Substitutions in a minibinder against a bacterial CPCC domain

The target, a cysteine-rich CPCC domain-containing protein from bacteria: MNEPHPCPCCGYLQFSEPPGSYDICPICFWEDDGLQLEFATTLEGGANHITLLEAQRNYRRFGACVESMRASVRAATSDDARDPTWRPIDPEQDSFADWDEDARERAPAGADRYYWRPTFWRRAR

The 64-residue starting binder: DFFDEIKKQFEEAVNAKDREKSLLEFLDILKKEMKEAVKEPKTPESKKISKFLHKMFEESRNLL

Predicted complex (target, then binder):
Amino acid sequence: MNEPHPCPCCGYLQFSEPPGSYDICPICFWEDDGLQLEFATTLEGGANHITLLEAQRNYRRFGACVESMRASVRAATSDDARDPTWRPIDPEQDSFADWDEDARERAPAGADRYYWRPTFWRRAR
Amino acid sequence: DFFDEIKKQFEEAVNAKDREKSLLEFLDILKKEMKEAVKEPKTPESKKISKFLHKMFEESRNLL
């Protein structure tokens, strides 16, 4: 059984693959660029023009990751499953790799890449 | 062209005697290209370039 994967911008289980599929979430229009999840507060100009942090703020404000795509998304309904642990980025709590630093900071192979989970690879103990 | 040149550099890194060092150097090249790409106007063509660079970066990193 393939388990659905969360869109990190809206939390809904809309992706059939782990991060990096480049599929487009139908609820918020976020394109699944795995580097933009990893460097969520600093990396812009990938599959999405803006950072994940900004995309989440936009979704909260007007229902899509970017304003130009508001008419192209569908609103979530009670039939849409969401990762129950998902939450927006909290800059004070969450630790992300910084795209402007040396490339030495990267997730190890097999690491949990979802920042909101206790198993996240950058989770401080 | 640009895509062909990047693919050529990838193949050179993968086939290098010190593959790990060469892949790390190639990732630095890709990062510089990605930083330059973000300065371009937002067009379908510039998005293609940015996505290509992101995919190449991920693929190269996965080989380390």

The structures and outcomes here are all computed, so every statement about binding is a prediction from a modelled interface rather than a measurement.

The binder's third helix lay across the target's Y22, the acidic E31, D33 and E38, the hydrophobic L35, and a loop running from L43 to H49. Its second helix met the target's W99 and E44. Each round altered the reference, meaning the best design so far, and was judged against it.

Round 1. E58R reversed a charge on the third helix, where the glutamate had hydrogen-bonded to target Y22 and rested on L35, close to the like-charged D33. The substitution was predicted to weaken binding sharply. Arginine kept only the L35 contact, and binder K47 lost its hydrogen bond to the backbone of target A47. Those losses apparently outweighed any relief from repulsion.

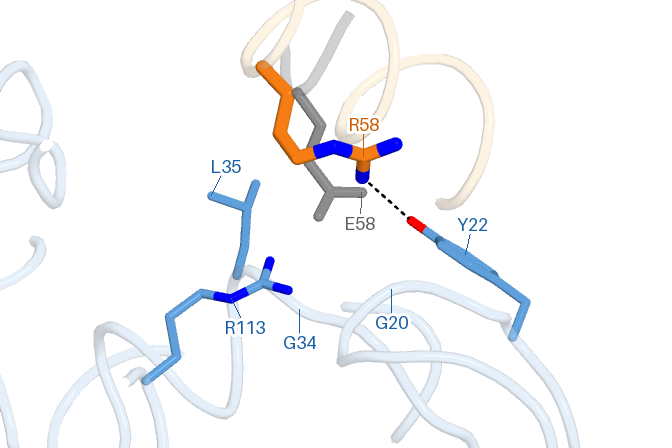
E58R near target Y22, L35 and R113, with the old side chain gray, the new one orange and target residues blue. The close-ups each come from a single predicted structure, whose polar contacts are dashed; only those that persist from model to model count as bonds in the text.

Round 2. K55V and E58Y replaced two third-helix residues that had both touched target Y22, the lysine through packing and the glutamate through a hydrogen bond. Predicted binding fell steeply, and the binder could not be placed reliably. Disturbing both partners of the tyrosine may have been responsible, although their shares could not be separated.

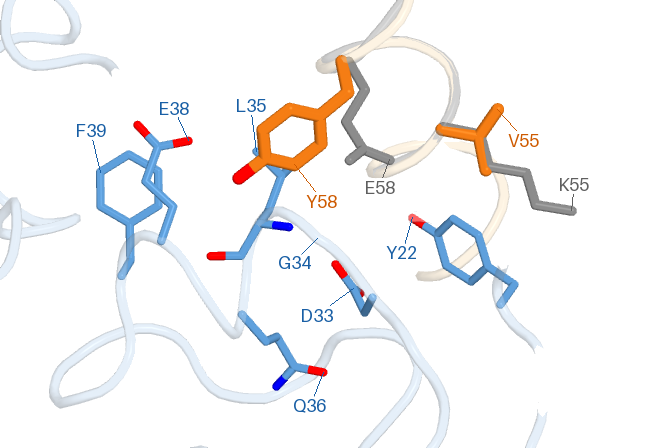
K55V and E58Y laid onto the earlier pose, near target Y22, D33 and L35.

Round 3. V38A shortened a second-helix side chain that had leaned against target E44. This was predicted to weaken binding. Alanine only grazed target E44 and G45, suggesting that valine's extra methyl groups were needed to reach the loop.

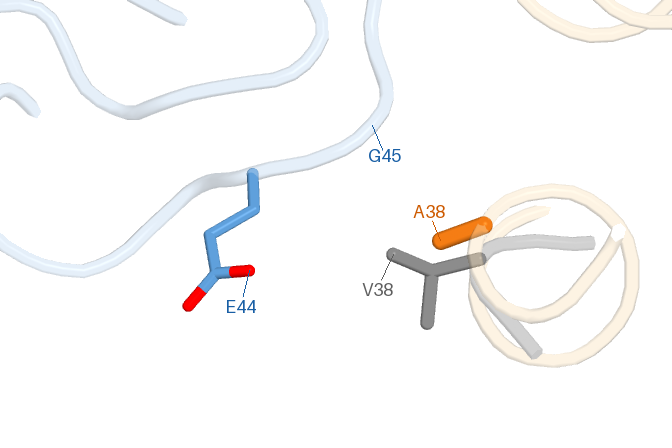
V38A beside target E44 and G45.

Round 4. R61E, late in the third helix, replaced an arginine that had formed a salt bridge with target E38 and lain against R106. Binding was predicted to be much weaker, and no dependable pose emerged. An acid facing another acid probably turned attraction into repulsion.

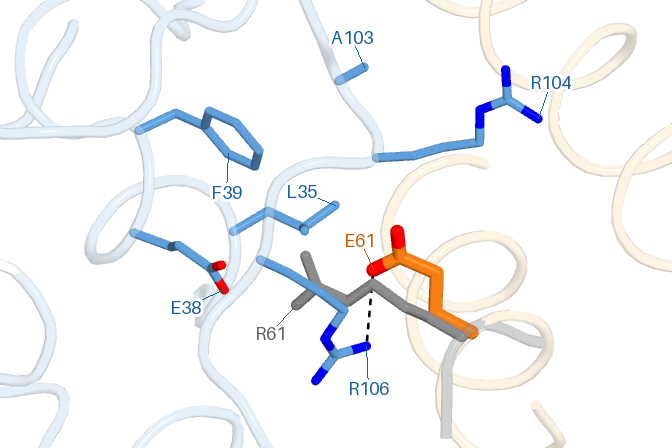
R61E near target L35, E38 and R106.

Round 5. L64K put a charge on the binder's C-terminal residue, where leucine had just brushed target R106. The prediction was a severe weakening, with the binder's placement uncertain. Repulsion from the arginine is conceivable, but so faint a contact hardly explains the size of the effect.

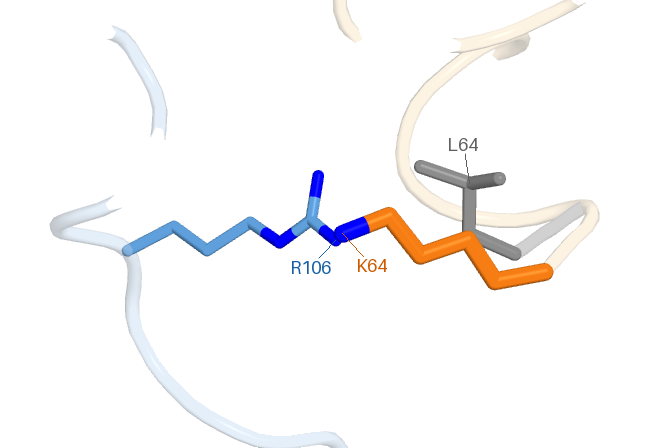
L64K laid onto the earlier pose, beside target R106.

Round 6. F57L and E58D shrank adjacent third-helix residues. The phenylalanine had sat against target L35 and W99, and the glutamate against Y22 and L35. Together they were predicted to weaken binding. Leucine reached L35 but not W99, aspartate traded its predecessor's contacts for a salt bridge with target R113, and binder K47 lost its hydrogen bond to the target backbone. The new ion pair seemingly did not cover the losses.

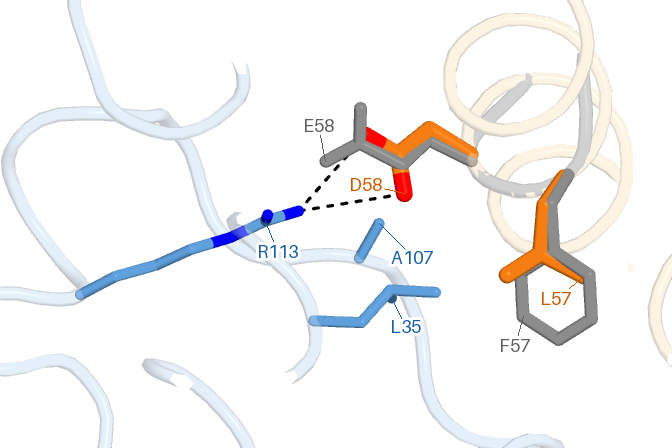
F57L and E58D near target L35, A107 and R113, with the old binder laid onto the new pose.

Round 7. L27F enlarged a second-helix residue that had no consistent contact with the target. Predicted binding weakened greatly, even though the ring now lay against target R104. The contacts did not explain this, though the bulkier side chain may have disturbed the binder's own packing.

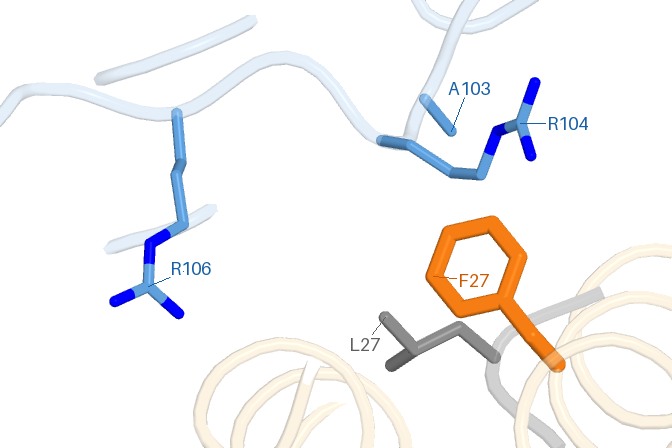
L27F near target A103, R104 and R106.

Round 8. K47N was combined with E58D. Early in the third helix, the lysine had paired with target E31 and both hydrogen-bonded to and rested on A47, while the glutamate had engaged target Y22 and L35. A large weakening was predicted. Asparagine found no lasting partner, aspartate scarcely reached L35, and binder S50 came away from target G46. Shortening both side chains probably loosened the helix at two points.

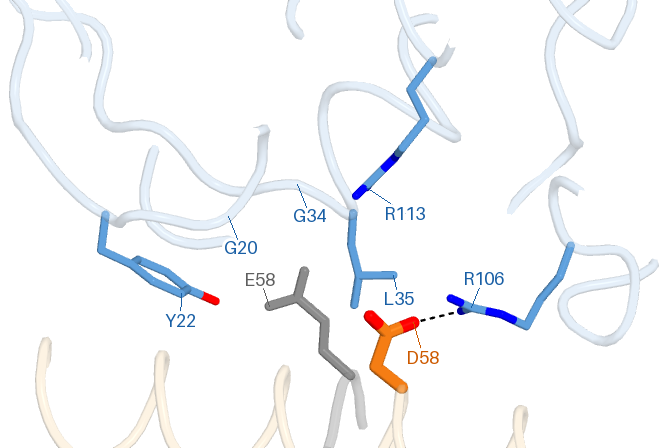
E58D near target Y22, L35 and R113.

Round 9. H54F changed the middle of the third helix, where histidine had hydrogen-bonded to target D33 and nestled among D33, L35, L43 and G46. It was predicted to weaken binding drastically, leaving no credible arrangement of the complex. Phenylalanine is larger and lacks ring nitrogens, so it probably crowded the site while leaving the aspartate without its partner.

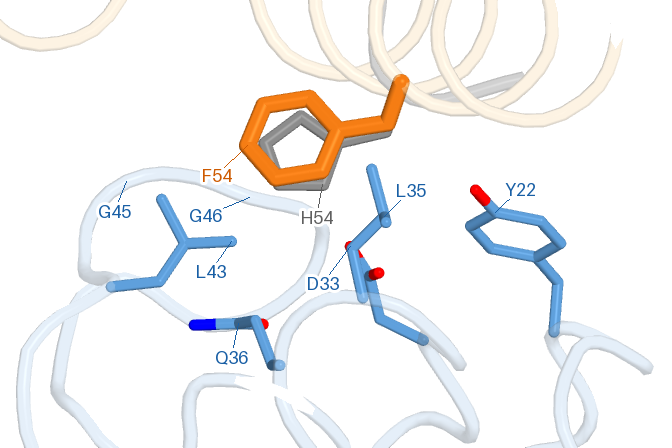
H54F among target D33, L35, L43 and G46.

Round 10. F57L, on its own, replaced the ring that had spanned target L35 and W99. The model predicted far weaker binding and could not settle on a pose. Leucine was probably too small to bridge the two residues. The milder result in round 6 hinted that D58, with its salt bridge to target R113, had partly compensated there.

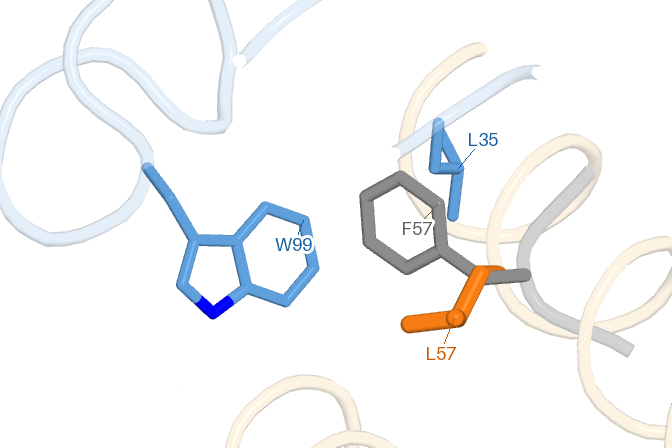
F57L beside target L35 and W99.

Round 11. E40M removed a charge from the loop between the binder's second and third helices, at a position with no regular target contact. It was predicted to strengthen binding, and the variant became the reference. Methionine made no regular contact either, so the gain went unexplained. One possibility is that shedding an acid suited this generally acidic target.

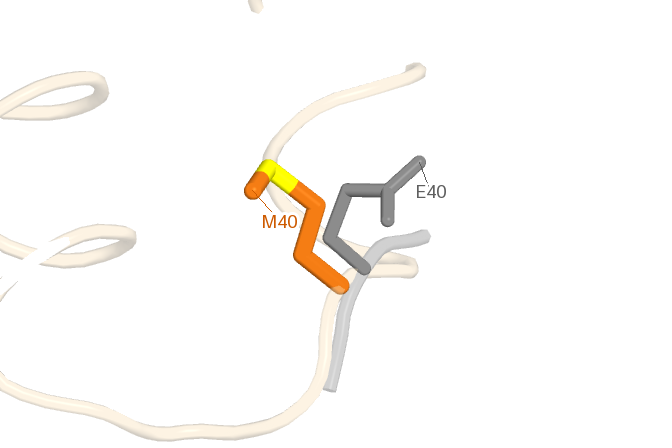
E40M, with no target residue close enough to be drawn.

Round 12. L27K and V38D placed charges on the second helix, replacing a leucine without a stable target contact and the valine that met target E44. Predicted binding became much weaker, with no trustworthy pose. Aspartate could have been repelled by E44, and lysine could have upset the binder's core, but neither was tested alone.

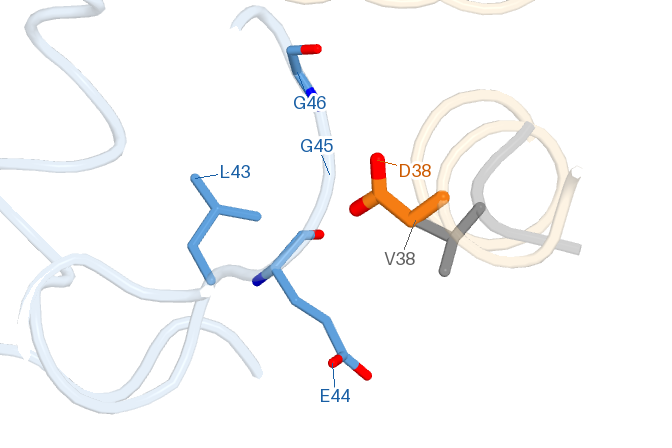
V38D laid onto the earlier pose, near target L43, E44, G45 and G46.

Round 13. S50G and F57Y both altered the third helix. The serine had rested on target G46, and the phenylalanine on target L35, W99 and, in this reference, A103. Stronger binding was predicted, and both substitutions were carried forward. Glycine lightly touched target G45 and G46, while tyrosine kept L35 and W99 and hydrogen-bonded to the A103 backbone. Binder H54 also gained contact with target Q36. Either closer seating of the helix or the new bond might have helped.

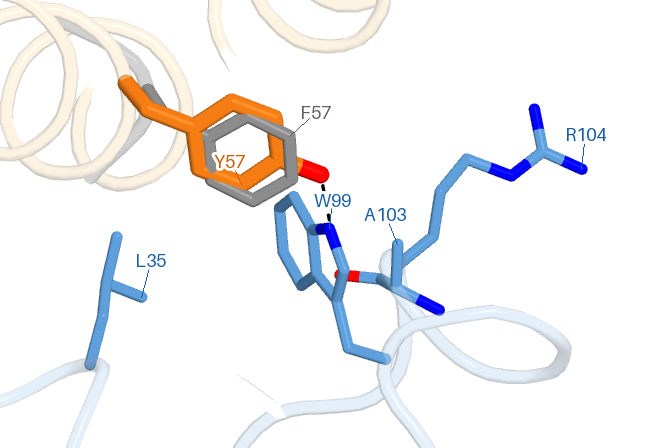
F57Y near target L35, W99, A103 and R104.

Round 14. Y57L and E58R replaced that tyrosine, with its packing and backbone bond, and a glutamate that by now only skimmed target Y22, G34, L35 and R113. The pair was predicted to weaken binding heavily, and the pose was unresolved. This agreed with rounds 1 and 10, in which leucine at 57 and arginine at 58 had each fared badly alone.

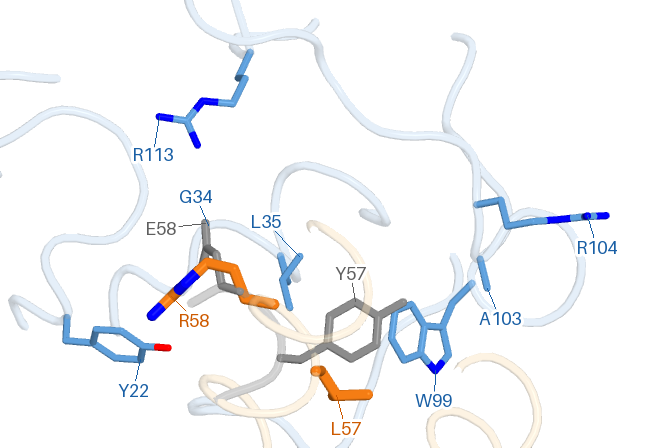
Y57L and E58R near target Y22, L35, W99 and R113.

Round 15. Y57F removed the hydroxyl from the ring that lay on target L35 and W99 and bonded to the A103 backbone. Predicted binding was essentially unchanged, so the reference kept tyrosine. Phenylalanine touched all three residues without the bond, and the backbone of binder L64 gained a hydrogen bond to target R106. The ring thus seemed to matter more than the hydroxyl, pointing to S50G as the likelier source of the gain in round 13.

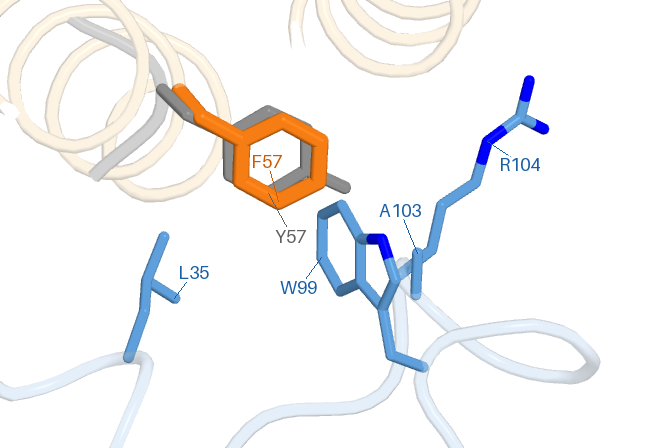
Y57F near target L35, W99, A103 and R104.

Round 16. K47F and R61K changed opposite ends of the third helix. The lysine had paired with target E31 and lain on A47, while the arginine had paired with target E38, bonded to the E105 backbone and engaged R106. Binding was predicted to weaken greatly. The binder shifted, bringing F47 against target R106 and K61 to target E31, and binder V38 and K51 lost packing contacts. The original salt bridges had probably helped to orient the helix.

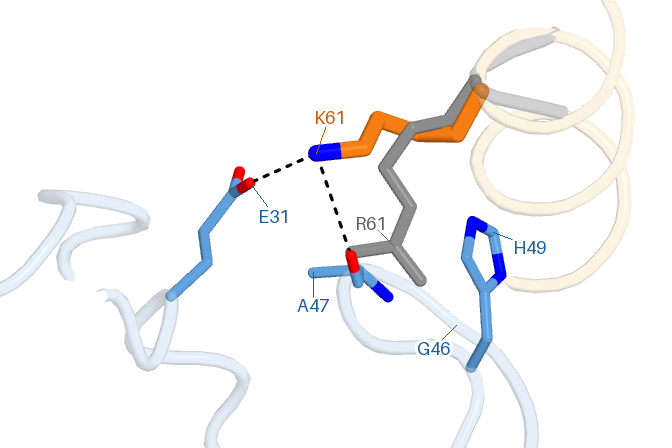
R61K near target E31, G46, A47 and H49, with the old binder laid onto the new pose.

Round 17. K17E reversed a charge in a binder loop with no sustained target contact, and K31H replaced a second-helix lysine lying against target W99 and A103. The pair was predicted to strengthen binding and became the reference. E17 stayed clear of the target, whereas H31 kept both contacts and hydrogen-bonded to the W99 backbone, as lysine had in the starting design. The backbone of binder L24 also gained a bond to target R104. The histidine is the more obvious explanation, but the two substitutions were never separated.

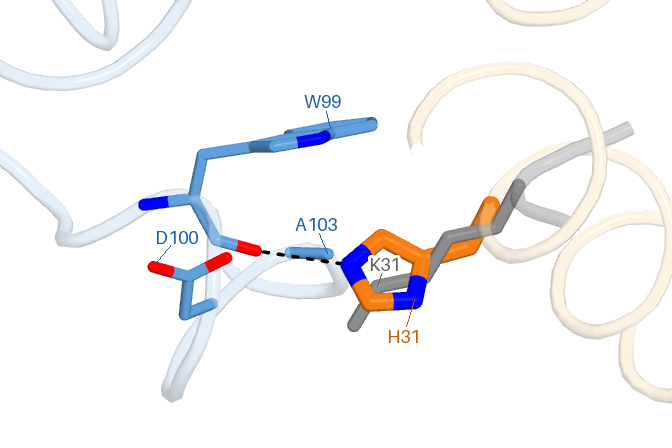
K31H near target W99, D100 and A103.

The best design overall carried K17E, K31H, E40M, S50G and F57Y: DFFDEIKKQFEEAVNAEDREKSLLEFLDILHKEMKEAVKMPKTPESKKIGKFLHKMYEESRNLL

It was predicted to bind far more strongly than the starting design, through a confidently modelled interface that also included salt bridges from binder D28 to target R104 and from binder K35 to target D100.

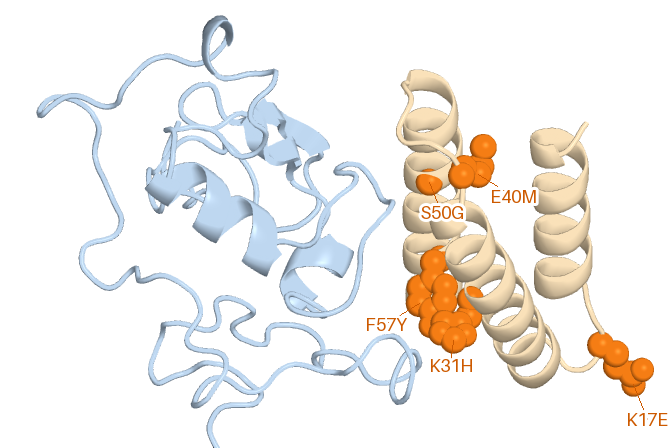
The final complex, with the target pale blue, the binder pale orange and the side chains that differ from the start as orange spheres.

For this target, the predictions favor a binder whose third helix presents histidine at 54 to target D33 and an aromatic ring, tyrosine or phenylalanine, at 57 to target L35 and W99. They favor positive charges on either side, with binder K47 and K51 facing target E31 and binder R61 facing target E38. Glycine appears to suit position 50 against the target's glycine-containing loop, and no tested replacement improved on glutamate at 58. On the second helix, they favor valine at 38 against target E44 and, more tentatively, histidine at 31 beside target W99. They argue against leucine at 57, phenylalanine at 54, alanine at 38 and charge reversal at 58 or 61. Positions with little contact also counted, with leucine preferred at 27 and 64 and methionine at 40.